Engineer: The target is an archaeal phospholipid-binding protein of the PBP family.

Target sequence: MKLSSPAFDDGDPIPEKHGYDFDNVSPPLAVEDVPDDAVSLALVVDDPDAKKPAGKVWNHWTVWNVDPATGEIAEGTTPTGATEGRNSYGNSGYGGPKPPDREHTYRFHLYALDTELALDRGSTTAELQEAMAEHVLAEAELRGTFEPR

Starting minibinder: QHPLYSKEEARRRTQAAFEAFDAFVERRRRNGEDENGNGEQDPEHRALLERFLDAQTYYWRYYDQ

Here is the predicted structure of the unmutated complex.
């Protein structure tokens, strides 16, 4: 299973428009080689470099019940039928990078699941991770960087 | 320049600001408020989030570089 973006290569800078203080729209994503037995996909975007003062990883985007046949997710969209959780800014959906000090590396985690999830709209990343435990068939990761202004 | 707060105090302020923000958002979610997830339309949400982000920025500027 592979996760990529037409907007940036793995390990490269995320375009400025996807930043929290800019257009704040989700980047376009491409999904390949999903396991044939996958029933749904889940996506988690976080910033592990942001955890030190608060002791928690900052969540930027949490999505579940994505159709496993989804090949592309367009910029600023969520696939029809998928559900979005609450990000660490307290909003539903995508909230872009806003590193306060230096360049951070952001992680786009894709999970293929053997089930759909019965999580309420606005559930947290921690609630998603609990619900998908024991159901993960495959994982993929895409990394991007973002500098402070 | 010299920080106004010790590392311990800056961390304590950041944690308190995060807890205040998180409690506010969680209470609204639990009470069925902000059903559309547009929390930043609420002035109190913005003020609490800004306070947390400012405290976090201060801590990182002086103690995590």
């Amino acid at each position: 299973m592979k996760l990529s973006s037409p907007a940036f290569d793995d390990g490269d800078p995320i375009p400025e428009k996807h930043g929290y203080d800019f257009d704040n729209v989700s980047p376009p994503l491409a999904v390949e080689d999903v396991p044939d037995d996958a029933v749904s996909l889940a996506l988690v975007v976080d910033d592990p470099d942001a955890k030190k003062p608060a002791g928690k990883v900052w969540n930027h985007w949490t999505v579940w019940n994505v159709d496993p046949a989804t090949g592309e997710i367009a910029e600023g969209t969520t696939p029809t039928g998928a559900t979005e959780g609450r990000n660490s800014y307290g909003n539903s959906g995508y909230g872009g990078p806003k590193p306060p000090d230096r360049e951070h590396t952001y992680r786009f985690h894709l999970y293929a699941l053997d089930t759909e999830l019965a999580l309420d709209r606005g559930s947290t990343t921690a609630e998603l991770q609990e619900a998908m435990a024991e159901h993960v068939l495959a994982e993929a990761e895409l990394r991007g960087t973002f500098e402070p202004r | 320049q010299h920080p106004l707060y010790s590392k311990e105090e800056a961390r304590r302020r950041t944690q308190a600001a995060f807890e205040a923000f998180d409690a506010f958002v969680e209470r609204r979610r639990r009470n069925g408020e902000d059903e559309n997830g547009n929390g930043e339309q609420d002035p109190e949400h913005r003020a609490l989030l800004e306070r947390f982000l400012d405290a976090q920025t201060y801590y990182w500027r002086y103690y995590d570089q």

Analyst: All structures and binding outcomes here are computed predictions, not measurements.

Engineer: The first mutant changes binder phenylalanine 18 to methionine and leucine 53 to methionine. Phe18, in helix 1, touches target Lys56; Leu53, in helix 2, touches target Trp58 and Lys98.

Analyst: It scores far above the start and becomes the current lead. Both keep those contacts, Met18 adding target Ala54 and Met53 target Tyr89. Flexible chains may fit better, though neither earns separate credit.

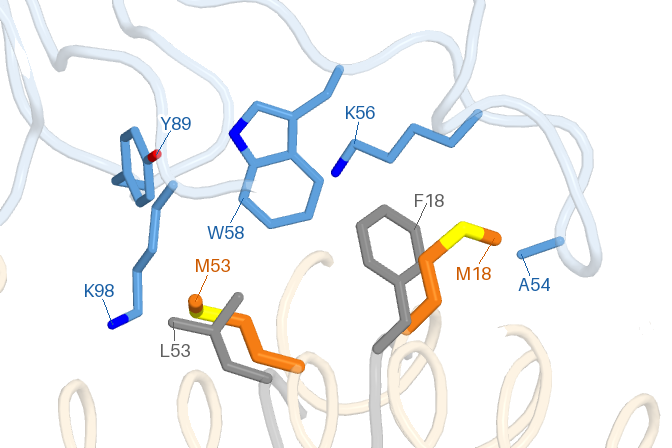
Phenylalanine 18 and leucine 53 to methionine (old gray, new orange), with target Ala54, Lys56, Trp58, Tyr89 and Lys98 in blue. Throughout, dashed lines are the polar contacts of just the one model drawn; the discussion ignores those that don't recur across predictions.

Engineer: And glutamine 15 to arginine, in helix 1? Gln15 only grazes target Ala54.

Analyst: Predicted binding is essentially unchanged, so Gln15 stays. Arg15 rests against Ala54, apparently adding little.

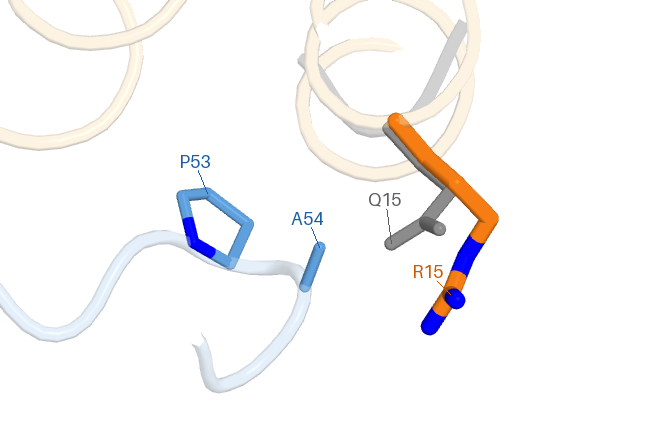
Glutamine 15 to arginine, with target Pro53 and Ala54.

Engineer: What about methionine 18 to leucine with tyrosine 63 to aspartate? Met18 touches target Ala54 and Lys56; Tyr63, in helix 2, has no lasting contact.

Analyst: The pair is predicted to improve binding and becomes the current lead. Leu18 also reaches target Trp58, while Asp63 finds no steady partner. Better hydrophobic packing is plausible, but the mutations aren't separated.

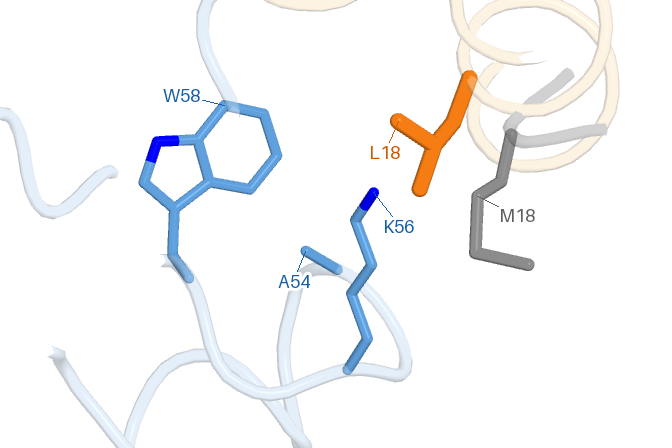
Methionine 18 to leucine, with target Ala54, Lys56 and Trp58.

Engineer: Leucine 49 to lysine with phenylalanine 52 to leucine? These helix 2 residues lie against target Tyr89 and Trp58, respectively.

Analyst: That scores far below the current lead. Lys49 trades Tyr89 for a hydrogen bond to target Tyr20, and Leu52 still meets Trp58. A charged chain and a smaller one probably cover these aromatics poorly.

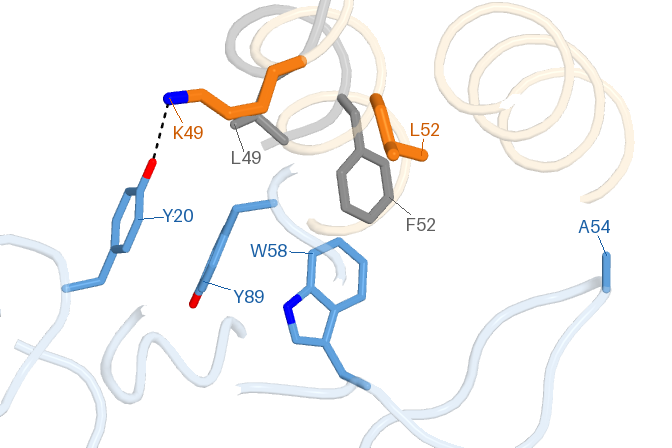
Leucine 49 to lysine and phenylalanine 52 to leucine, with target Tyr20, Trp58 and Tyr89.

Engineer: Binder Met53 touches target Tyr20, Tyr89 and Lys98. How does methionine 53 to tyrosine fare?

Analyst: It is predicted to impair binding. Tyr53 keeps Tyr89 and Lys98 but loses Tyr20, perhaps because a rigid ring cannot bend as methionine does.

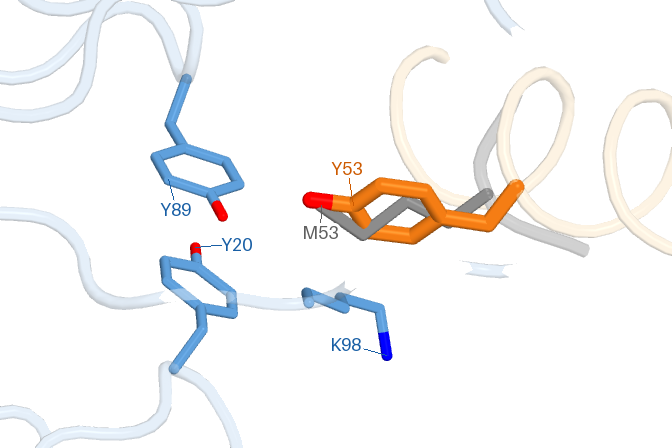
Methionine 53 to tyrosine, with target Tyr20, Tyr89 and Lys98.

Engineer: Take arginine 29 to leucine with methionine 53 to serine. Arg29, in helix 1, pairs with target Glu127 near target Arg86; Met53 spans target Tyr20, Tyr89 and Lys98.

Analyst: By the model, this mutant is far less likely to bind. It cannot be placed reliably, so blaming lost charge pairing and packing is only inference.

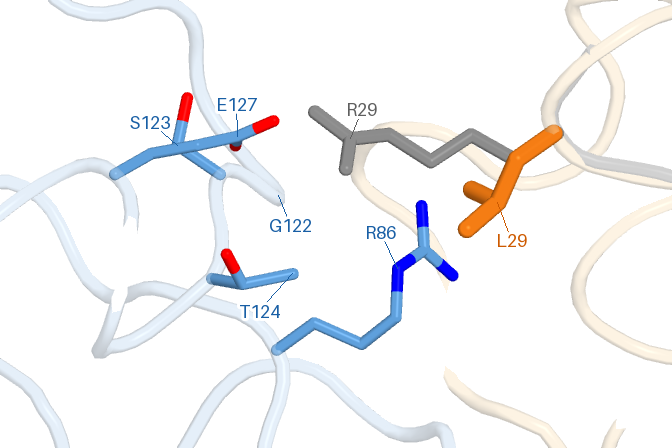
Arginine 29 to leucine, overlaid on the earlier pose, with target Arg86 and Glu127.

Engineer: Glycine 39 to serine with glutamine 56 to isoleucine? In the binder's loop, Gly39 hydrogen-bonds to target Asn91. Gln56, in helix 2, bonds to target Pro53's backbone and touches target Pro100.

Analyst: The modelled interface deteriorates sharply. Ser39 bonds to Asn91 and Ile56 touches both prolines, but the binder shifts, losing links to target Glu127 and Ser92. Glycine's flexibility or glutamine's hydrogen bond may be missed.

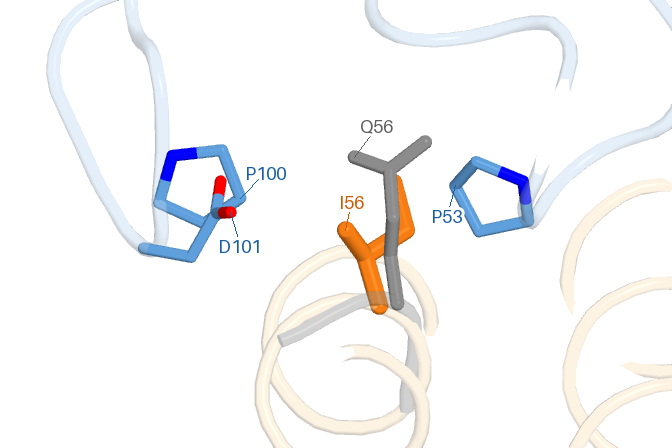
Glutamine 56 to isoleucine, the old binder overlaid on the new pose, with target Pro53 and Pro100.

Engineer: And glycine 37 to aspartate with phenylalanine 52 to arginine? Loop residue Gly37 bonds backbone to backbone with target Ser92; Phe52 meets target Trp58.

Analyst: Together they are predicted to be very harmful, leaving no dependable pose. Possibly the loop needs glycine, or charge suits Trp58 poorly.

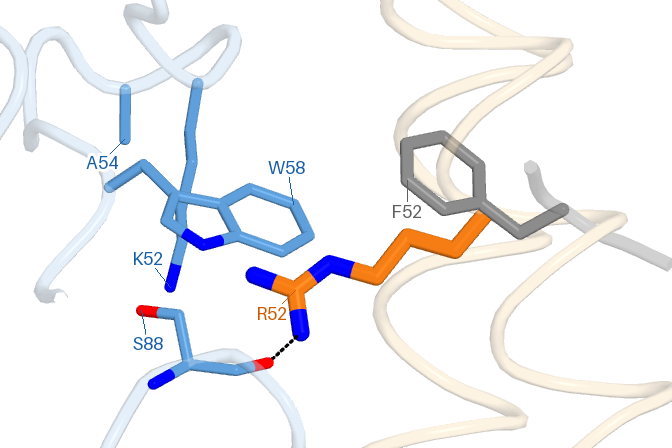
Phenylalanine 52 to arginine, with target Ala54 and Trp58.

Engineer: In helix 1, Leu18 touches target Ala54, Lys56 and Trp58, and Phe21 touches target Tyr89. What of leucine 18 to tyrosine with phenylalanine 21 to leucine?

Analyst: This scores far below the current lead, and its placement is uncertain. Tyrosine might crowd its site while leucine underfills the other.

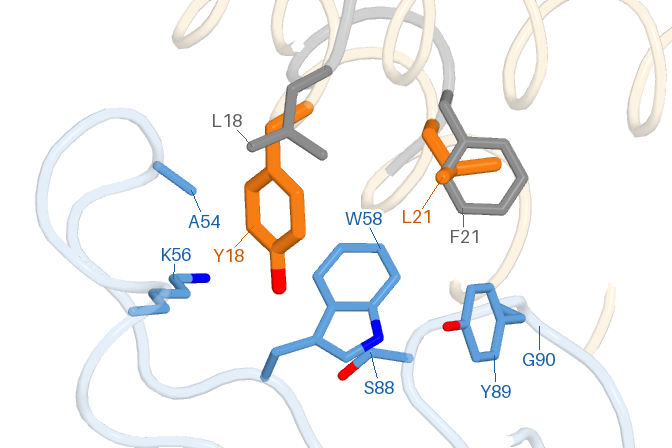
Leucine 18 to tyrosine and phenylalanine 21 to leucine, with target Lys56, Trp58 and Tyr89.

Engineer: Arginine 29 to glutamate? Arg29 pairs with target Glu127 but sits near the positive target Arg86.

Analyst: Binding is less likely, by the model. Glu29 forms a salt bridge with Arg86 instead, while binder Leu18 loses target Lys56 and Trp58. The new pairing seemingly doesn't repay those losses.

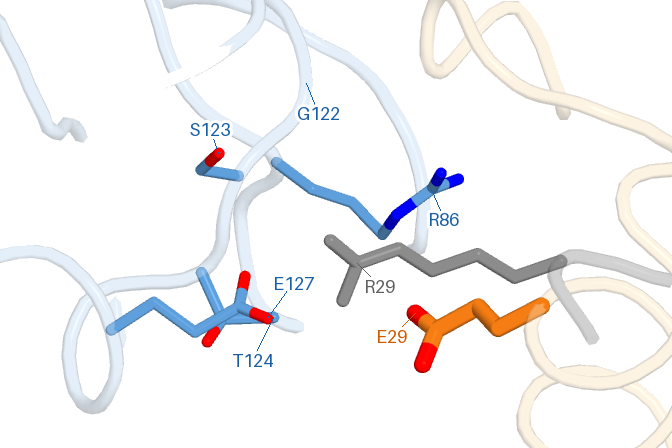
Arginine 29 to glutamate, with target Arg86 and Glu127.

Engineer: How about leucine 18 to glutamate, where leucine meets target Ala54, Lys56 and Trp58?

Analyst: It scores below the current lead. Glu18 leaves that patch for a salt bridge with target Lys52, and the binder moves, breaking its bridges to target Lys56 and Glu127. The patch appears to prefer a nonpolar chain.

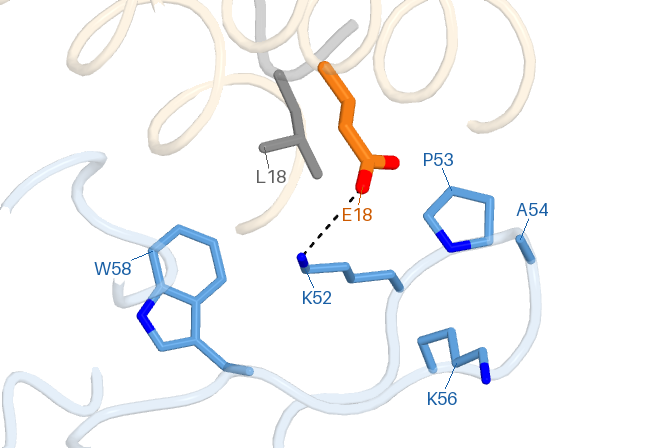
Leucine 18 to glutamate, with target Lys52, Lys56 and Trp58.

Engineer: Glycine 37 to glutamine with tryptophan 60 to aspartate? Gly37 bonds to target Ser92; Trp60, in helix 2, covers target Lys52, Pro53, Pro100 and Asp101.

Analyst: The pair is predicted to impair binding greatly. Gln37 loses Ser92, and Asp60 touches target Lys51 but lies near the negative Asp101. The broken loop bond, charge repulsion or both could be responsible.

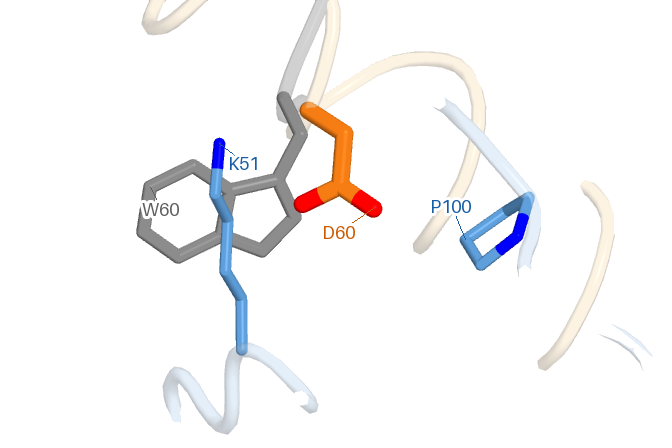
Tryptophan 60 to aspartate, the old binder overlaid on the new pose, with target Lys51 and Pro100.

Engineer: Consider leucine 18 to isoleucine with phenylalanine 52 to asparagine. Both originals touch target Trp58, and Leu18 also meets target Ala54 and Lys56.

Analyst: The modelled interface deteriorates badly. Ile18 keeps only Ala54, and polar Asn52 stays against Trp58, which probably loses hydrophobic cover.

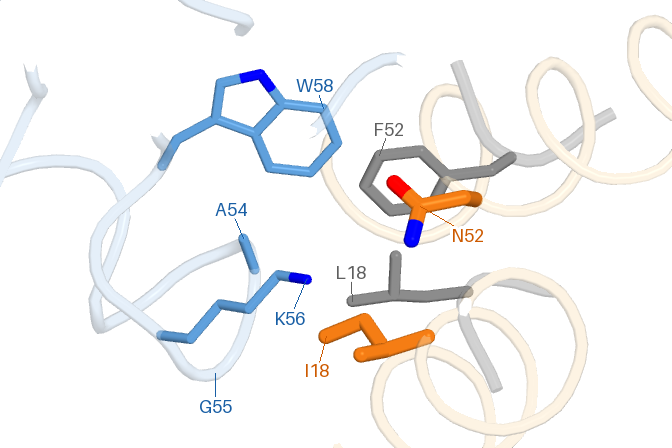
Leucine 18 to isoleucine and phenylalanine 52 to asparagine, with target Ala54, Lys56 and Trp58.

Engineer: Glycine 37 to arginine with glutamine 56 to tryptophan? The originals bond to the target backbone at Ser92 and Pro53, respectively.

Analyst: That scores far below the current lead. Arg37 bonds to target Asn24's backbone, and Trp56 spreads over target Ala50, Pro53, Pro100, Asp101 and His104. But the binder shifts and loses target Glu127, so the added contacts may come at the expense of better ones.

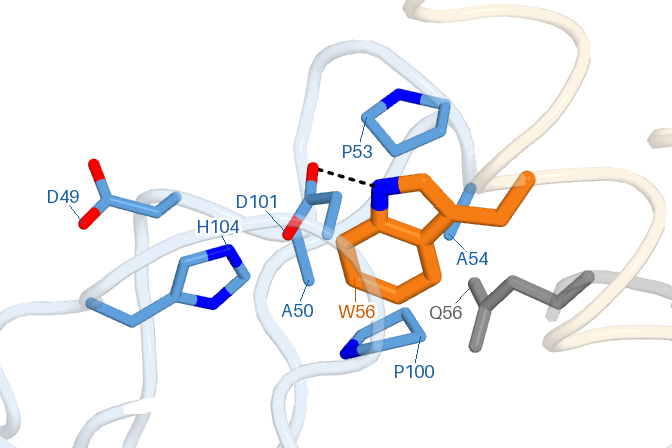
Glutamine 56 to tryptophan, with target Ala50, Pro53, Pro100, Asp101 and His104.

Engineer: Binder Leu49 rests on target Tyr89. What does leucine 49 to serine do?

Analyst: It is predicted to be very harmful. Ser49 makes no lasting contact, and binder Met53 loses target Tyr20. Serine is presumably too short and polar for this aromatic surface.

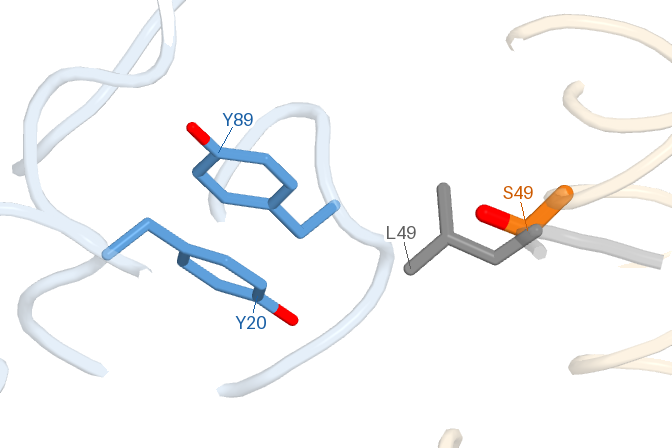
Leucine 49 to serine, with target Tyr20 and Tyr89.

Engineer: Histidine 45 to phenylalanine with methionine 53 to tyrosine? His45, in helix 2, bonds to target Tyr89's backbone and touches target Gly90; Met53 meets target Tyr20, Tyr89 and Lys98.

Analyst: The model makes binding much less likely. The pose changes, with Phe45 only brushing the target and Tyr53 meeting target Lys98 and Pro100. Tyr53 alone costs less, suggesting that histidine's hydrogen bond matters.

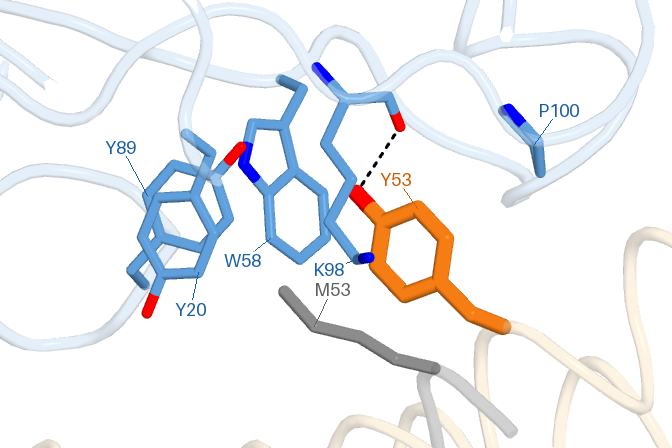
Methionine 53 to tyrosine, with target Tyr89, Lys98 and Pro100.

Engineer: And aspartate 22 to lysine? Asp22, in helix 1, forms a salt bridge with target Lys56.

Analyst: It scores far below the current lead. Lys22 puts a positive charge beside Lys56, which also loses contact with binder Leu18. Repulsion is the likely cause.

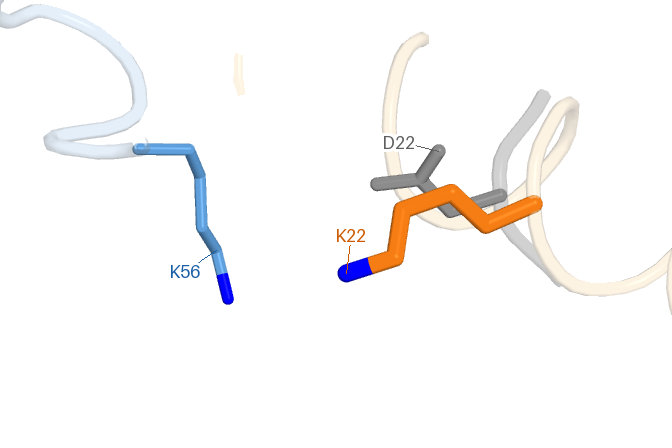
Aspartate 22 to lysine, with target Lys56.

Engineer: Glutamate 40 to proline? This loop residue lies against target Asn91 and bonds to it through the binder's backbone.

Analyst: It is predicted to impair binding severely, and no trustworthy pose emerges. Proline lacks an amide hydrogen and restricts the backbone, which could disrupt the loop.

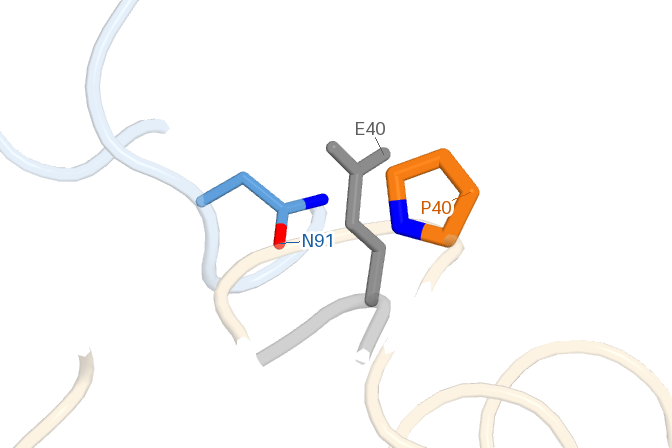
Glutamate 40 to proline, overlaid on the earlier pose, with target Asn91.

Engineer: What about tryptophan 60 to serine? Trp60 covers target Lys52, Pro53, Pro100 and Asp101.

Analyst: It is predicted to be helpful and becomes the current lead. Ser60 touches only Asp101, while binder Phe52 gains target Ala54, and binder Gln56 and Tyr59 settle against Pro53. A small neutral residue may let helix 2 seat better without aspartate's repulsion.

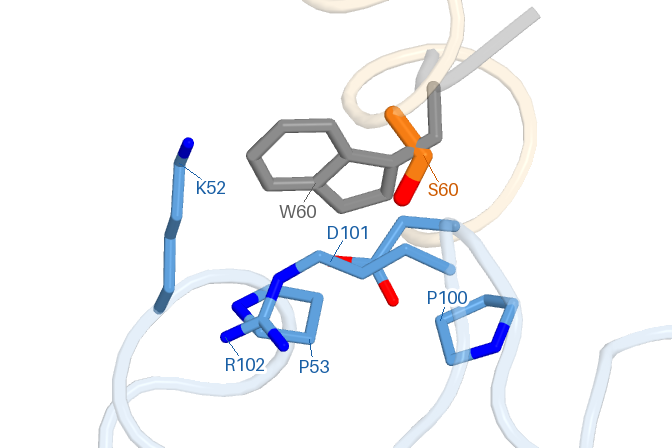
Tryptophan 60 to serine, with target Lys52, Pro53, Pro100 and Asp101.

Engineer: Which design is best overall?

Analyst: That one, carrying Leu18, Met53, Ser60 and Asp63. By the model, it is far more likely to bind than the start.

Final sequence: QHPLYSKEEARRRTQAALEAFDAFVERRRRNGEDENGNGEQDPEHRALLERFMDAQTYYSRYDDQ

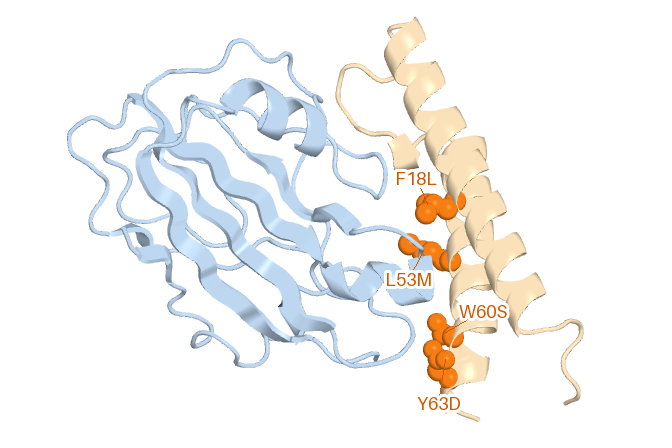
The final complex, target pale blue and binder pale orange, with changed side chains as orange spheres.

Engineer: So what does this target want from a binder?

Analyst: The predictions favor hydrophobic cover for target Trp58, Tyr89 and Tyr20, supplied by binder Leu18, Phe21, Phe52 and flexible Met53. They also favor keeping Leu49, although it shows no steady contact in the final complex.

Around that core, they favor an acidic binder Asp22 facing target Lys56 and a basic Arg29 facing target Glu127. Hydrogen bonds run from binder His45 to target Tyr89's backbone, and from loop residues Gly37, Gly39 and Glu40 to target Asn91 and Ser92. At binder position 60, small neutral serine scores above tryptophan.

On the binder, they disfavor glutamate at 18, reversed charges at 22 or 29, proline at 40, serine at 49 and tyrosine at 53. Replacing the loop glycines, Phe21, His45, Phe52 or Gln56 also looks risky, though that evidence comes only from paired mutations.